# Nanobody design against an aminoglycoside phosphotransferase domain-containing protein

Target, from Actinosynnema sp. ALI-1.44: MVHNDFSPHNLLVDTSGTLTGILDFGDVVRTAVVFDLAIALSNLLRADAEDLWAAPLAWLRGYVRVRPVPDEELALLPLLCTARLVQRALIASWRAQRDPARAAYVLSHASRDWATAHAARTGLDTTADRILEVRR

Starting nanobody, numbered sequentially like the target: QVQLVESGGGLVQAGGSLRLSCAASGITGPFLAMAWYRQDPGKQRALVARILRFGSTEYDDSVKGRFTISRDNAKNTVHLQMNSLKPEDTAVYYCNAEEGTTQADYWGQGTQVTVSS

Folding the sequences together gives this model.
Amino acid sequence: MVHNDFSPHNLLVDTSGTLTGILDFGDVVRTAVVFDLAIALSNLLRADAEDLWAAPLAWLRGYVRVRPVPDEELALLPLLCTARLVQRALIASWRAQRDPARAAYVLSHASRDWATAHAARTGLDTTADRILEVRR
Amino acid sequence: QVQLVESGGGLVQAGGSLRLSCAASGITGPFLAMAWYRQDPGKQRALVARILRFGSTEYDDSVKGRFTISRDNAKNTVHLQMNSLKPEDTAVYYCNAEEGTTQADYWGQGTQVTVSS
Repeated sequence: MVHNDFSPHNLLVDTSGTLTGILDFGDVVRTAVVFDLAIALSNLLRADAEDLWAAPLAWLRGYVRVRPVPDEELALLPLLCTARLVQRALIASWRAQRDPARAAYVLSHASRDWATAHAARTGLDTTADRILEVRR
Repeated sequence: QVQLVESGGGLVQAGGSLRLSCAASGITGPFLAMAWYRQDPGKQRALVARILRFGSTEYDDSVKGRFTISRDNAKNTVHLQMNSLKPEDTAVYYCNAEEGTTQADYWGQGTQVTVSS
């Protein structure tokens, strides 16, 4: 069984809040922003798209024009988006075990998240380069 | 202060090879992009090859298959392997580096490449 006592939102807040309770305030705010970006981008990723990253990159281009993001955080987004989709799929699998009556519904969404995560994992370096160029 | 130092230029016969190197100092993180440009007399600098932080490359059509750009992010260096050189490759070659956060461009002083018939 995968431990899924937290949501993706809870993971960002609880982990960031716990860890950054020791770190300075600037680092806490910046860390939370990149996780929120990963969630937003992961919701725009679709495995059936010809270019998996076209819509996410278009959205991100608009975002960074109004809110600067350090290169080191931008470079993490492909990995963070992949991890977000895996986490969501694992949570769905855990919930399907606990509620067999809704398992088909829950697992159909997990199947989509697994397919998208697999697609996003391919070419992480190429995607990181595309993301770093988004504000050009 | 950021400095780019080129090396490896010189005189070579047609069909020969040269390896250009450029080392950057005065910065702690990797550049967004590193590149080689060439300049012919009376013309603007033109892109020869460019490489992004994670390895994506771009080449001018005239050098594809003959030149290979590479970089080492830990050392902040970029290299241009120039094979099958032709007399028309004769030019001053400039190292360029682009910093992503500030979008600042940095340039080396240039190194002469001369390819004789």

All structures and binding outcomes here are computed predictions, not measurements.

## Mutant 1

What do L52I, R53Y and F54Y do together in the binder's CDR2?

Prediction: The mutant ranks far worse than the start, which remains the running best. Originally, L52 packs against target D129 and E133, R53 forms a salt bridge with target E72, and F54 lies against target A75, D125, A128, D129 and L132. The mutant has no reliable pose, and the three changes cannot be judged separately.

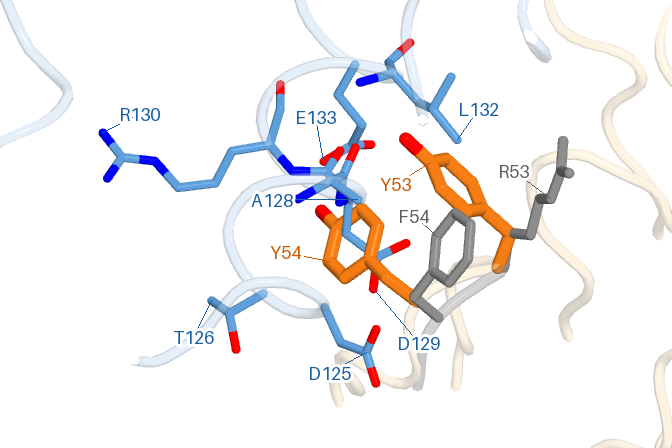
F54Y and R53Y overlaid on the starting pose near target D125, D129 and L132, with old side chains gray, new ones orange and target residues blue. These views use one predicted model apiece and draw its polar contacts as dashes; the text goes by what most predictions agree on, which may be fewer bonds.

## Mutant 2

How does the binder fare with L32S in CDR1, R53Y in CDR2 and G100D in CDR3?

Prediction: Affinity falls sharply, and the changes are dropped. Binder L32 and R53 both rest on target L132, while G100 only grazes target D71 and R135. No dependable pose emerges. Serine offers L132 less hydrophobic surface and tyrosine removes a charge, but either explanation is untested alone.

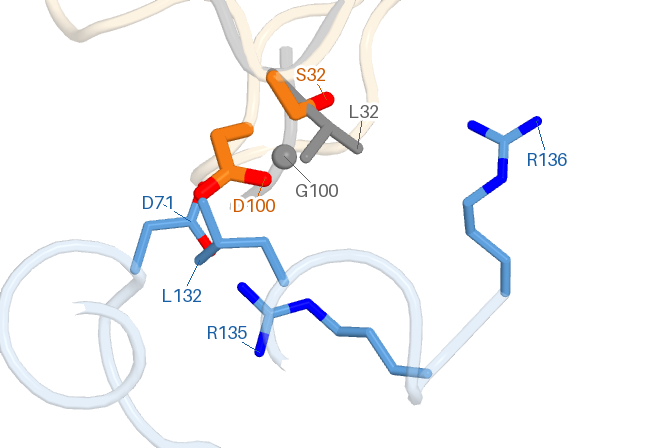
G100D and L32S overlaid on the starting pose near target D71, L132 and R135.

## Mutant 3

What follows from R50K in CDR2 with G100D and Q103D in CDR3?

Prediction: This mutant ranks far worse and is set aside. Binder R50 pairs with target E133, while G100 and Q103 brush target R135. The new aspartates might suit that arginine, but target D71 is also near position 100 and could repel one. Without a trustworthy pose, the cause stays open.

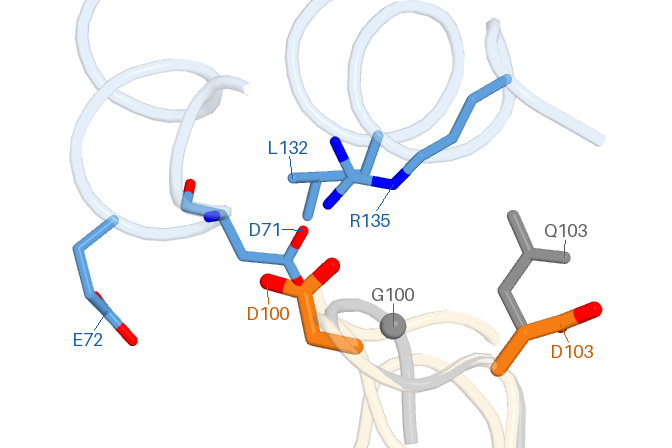
Q103D and G100D overlaid on the starting pose near target D71, E72 and R135.

## Mutant 4

What happens with D105N in the binder's CDR3?

Prediction: Affinity rises, and this mutant becomes the running best. The change removes a negative charge while keeping the side chain's size. Neither residue touches the target consistently, so the contacts do not explain the gain.

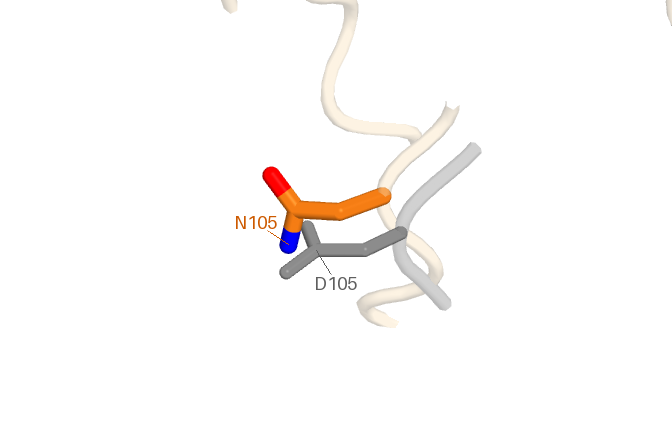
D105N, with no target residue close enough to draw.

## Mutant 5

How do L52Y, F54N and G55Y affect the binder's CDR2?

Prediction: They rank far worse than the running best and are discarded. Binder L52 packs on target D129, and the backbones of F54 and G55 hydrogen-bond to it. The mutant cannot be placed with confidence. Crowding by the tyrosines and loss of the F54 ring are both plausible causes.

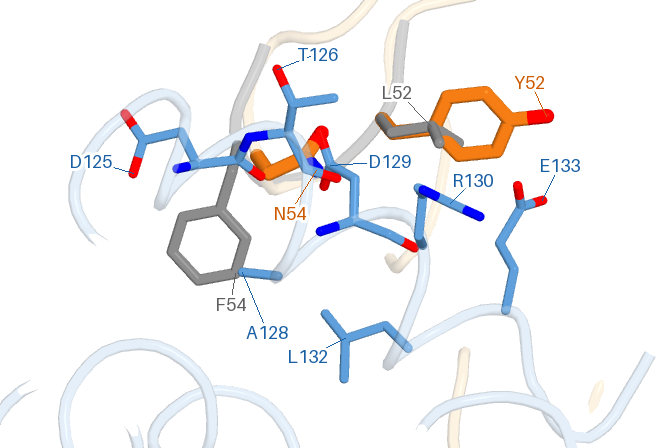
F54N and L52Y overlaid on the earlier pose near target D129, L132 and E133.

## Mutant 6

What does T101M do in the binder's CDR3?

Prediction: The ranking is about level, so the running best keeps threonine. T101 only skims target D71, whereas the longer, nonpolar methionine reaches V69 in a target loop. That extra packing brings no clear benefit here.

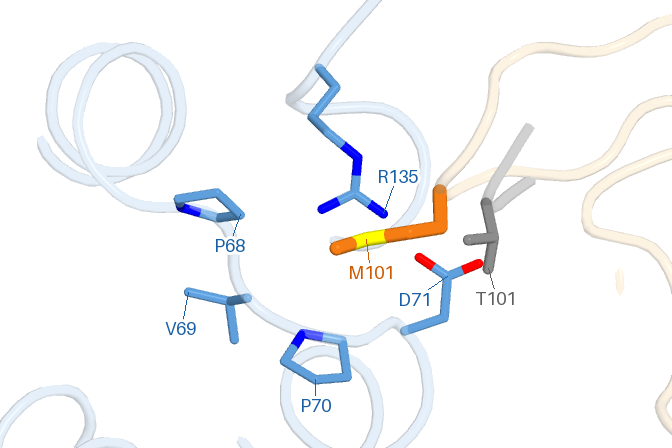
T101M beside target V69, P70, D71 and R135.

## Mutant 7

What is the effect of S56Q in the binder's CDR2?

Prediction: Affinity falls steeply, and serine stays. S56 sits against target D129 and hydrogen-bonds to it through both side chain and backbone. With glutamine, no reliable pose is found. It can also form hydrogen bonds, but is probably too long for this close fit against the helix.

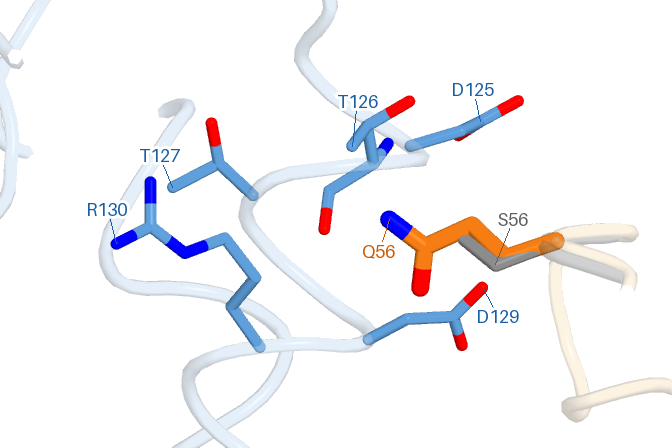
S56Q overlaid on the earlier pose near target T126, D129 and R130.

## Mutant 8

How does G100K in the binder's CDR3 compare?

Prediction: It ranks worse than the running best and is not kept. Glycine makes only glancing contact with target D71. Lysine packs against target R135, bringing like charges together, and the repulsion may outweigh the added contact.

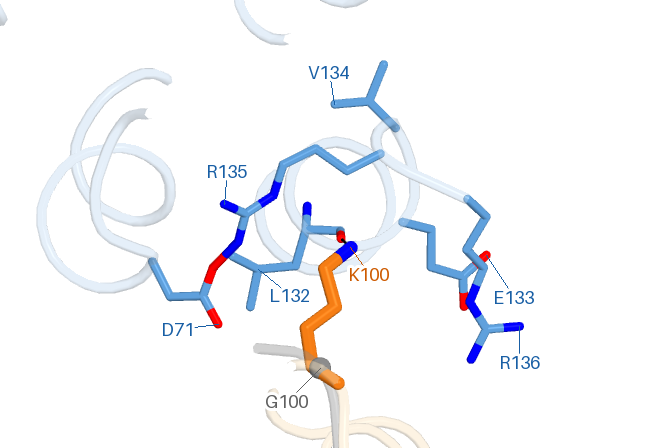
G100K near target D71, R135 and R136.

## Mutant 9

What comes of E98D in the binder's CDR3?

Prediction: Affinity falls, leaving the running best unchanged. The shorter aspartate retains glutamate's salt bridge with target R136, but binder R53 loses its bridge to target E72. Keeping the local pairing with a shorter side chain may shift the binder at a cost elsewhere.

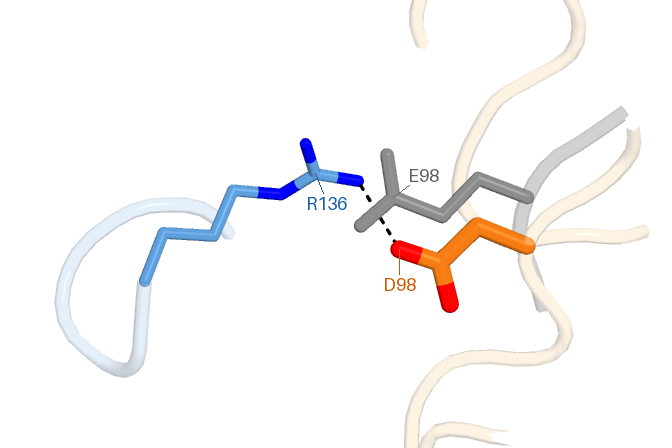
E98D beside target R136.

## Mutant 10

What does L32I do in the binder's CDR1?

Prediction: The mutant ranks better and takes over as the running best, with D105N retained. Both side chains pack on target L132, and binder T101 gains a backbone hydrogen bond to target D71. Isoleucine branches closer to the backbone, which may seat the neighboring CDR3 better while preserving the hydrophobic contact.

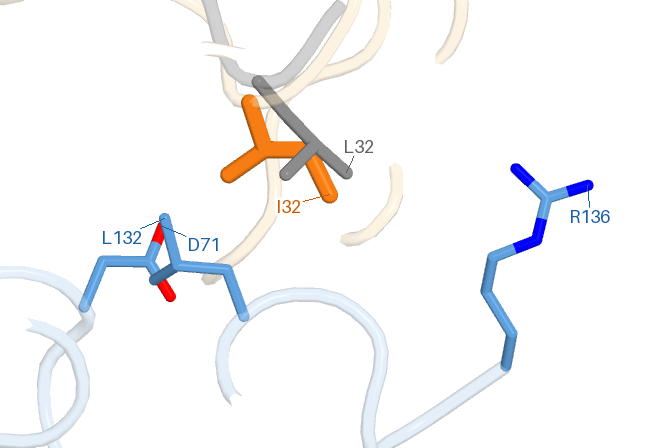
L32I near target D71, L132 and R136.

## Mutant 11

What happens when L52T and S56T in the binder's CDR2 join E98S in CDR3?

Prediction: Affinity falls a long way, and none of the changes is kept. Binder L52 and S56 both meet target D129, and E98 pairs with target R136. The mutant yields no convincing pose. Threonine's extra methyl could crowd position 56, consistent with S56Q, but the other changes may contribute.

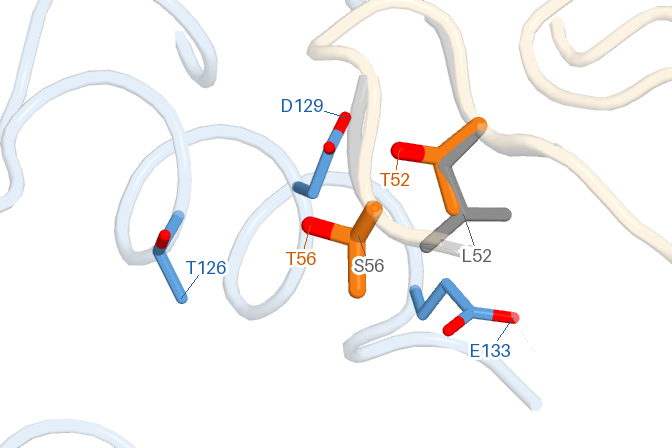
S56T and L52T overlaid on the earlier pose near target T126, D129 and E133.

## Mutant 12

How does the binder fare with L52G in CDR2 plus E98A and T101M in CDR3?

Prediction: It ranks better, and all three changes enter the running best. G52 gives up most of leucine's contact with target D129 and E133, and A98 loses the salt bridge to target R136. M101 trades threonine's side-chain hydrogen bond to target D71 for packing on target V69, P70 and R135, while keeping the backbone bond.

Elsewhere, binder I32 gains packing on target E133, binder R50 on target R136, and binder Q103 on target R135. Smaller side chains may let the surfaces settle closer. No single change earns the credit, and T101M alone was neutral in an earlier background.

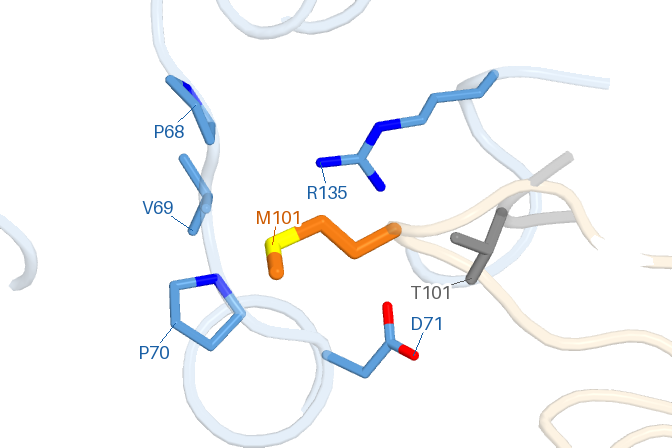
T101M beside target V69, P70, D71 and R135.

## Mutant 13

What is the effect of M101S in the binder's CDR3?

Prediction: Affinity falls, so methionine stays. Serine only grazes target D71 and R135, losing methionine's packing on the loops and its backbone bond to D71. Binder R50 also loses its bridge to target E133 and its packing on target R136. In this background, methionine seems to steady the wider interface.

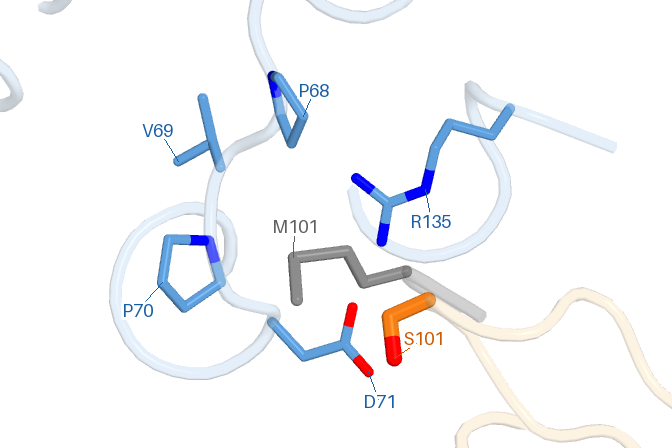
M101S near target V69, P70, D71 and R135.

## Mutant 14

What does F54L do in the binder's CDR2?

Prediction: The mutant ranks far worse and is dropped. Phenylalanine covers target A75 and the helical face formed by D125, A128, D129 and L132. Leucine leaves no dependable pose. Hydrophobicity alone appears insufficient, and the patch probably needs the broad, flat ring.

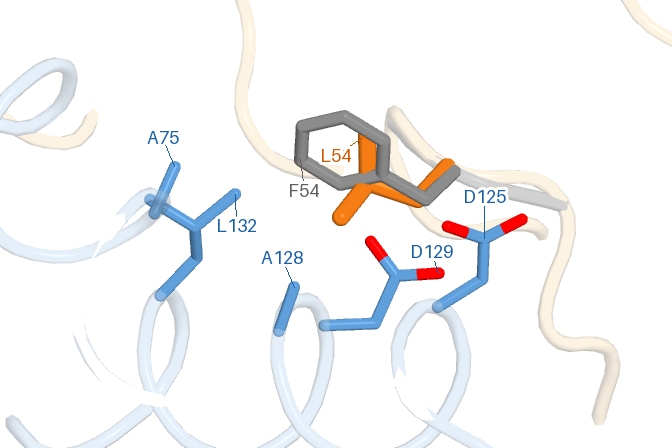
F54L overlaid on the earlier pose near target A75, A128, D129 and L132.

## Mutant 15

What comes of R50K alone in the binder's CDR2?

Prediction: Affinity holds about steady, and the running best keeps arginine. Lysine preserves the salt bridge with target E133 and still lies near the like-charged target R136, though it no longer packs there. Either positive side chain seems to serve in this background.

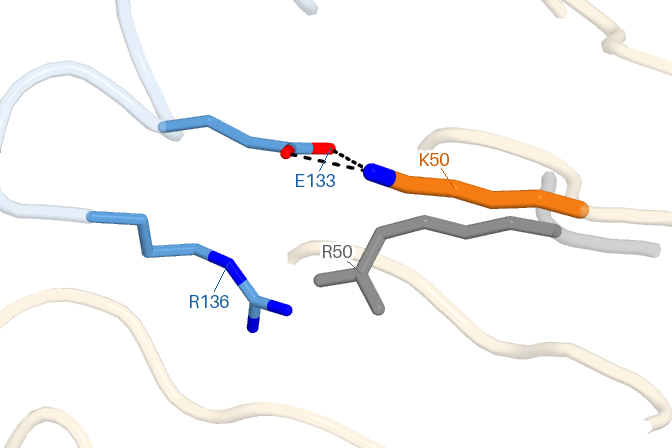
R50K beside target E133 and R136.

## The best design

Mutant 12 is the overall best, carrying L32I, L52G, E98A, T101M and D105N. It ranks far better than the start, with a confidently predicted interface.

Final sequence: QVQLVESGGGLVQAGGSLRLSCAASGITGPFIAMAWYRQDPGKQRALVARIGRFGSTEYDDSVKGRFTISRDNAKNTVHLQMNSLKPEDTAVYYCNAAEGMTQANYWGQGTQVTVSS

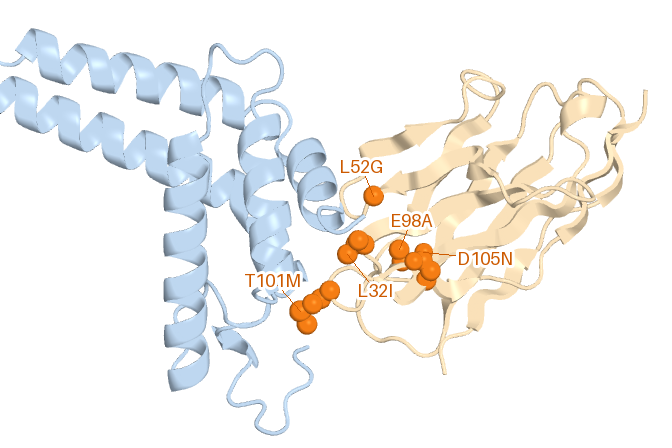
The final complex, with the target pale blue, the binder pale orange and side chains that differ from the start as orange spheres.

## What this target wants from a binder

The predictions favor a CDR2 that fits closely around target D129, with backbone hydrogen bonds from binder positions 53 to 56. Position 54 favors phenylalanine over the patch containing target A75, A128 and L132, and position 56 favors a small serine. Binder position 32 prefers isoleucine to leucine against target L132. Position 50 suits arginine or lysine opposite target E133, while binder E58 pairs with target R136.

In CDR3, the final model favors methionine at 101 against target V69, P70 and R135, with the backbones of binder G100 and M101 bonded to target D71. Asparagine at 105 helps for reasons the contacts do not show. Glycine at 52 and alanine at 98 are supported only in combination with M101, but they indicate that the original packing and salt bridge there are dispensable.

The predictions argue against leucine at binder position 54, glutamine at 56, aspartate at 98, lysine at 100 near target R135, and serine in place of M101.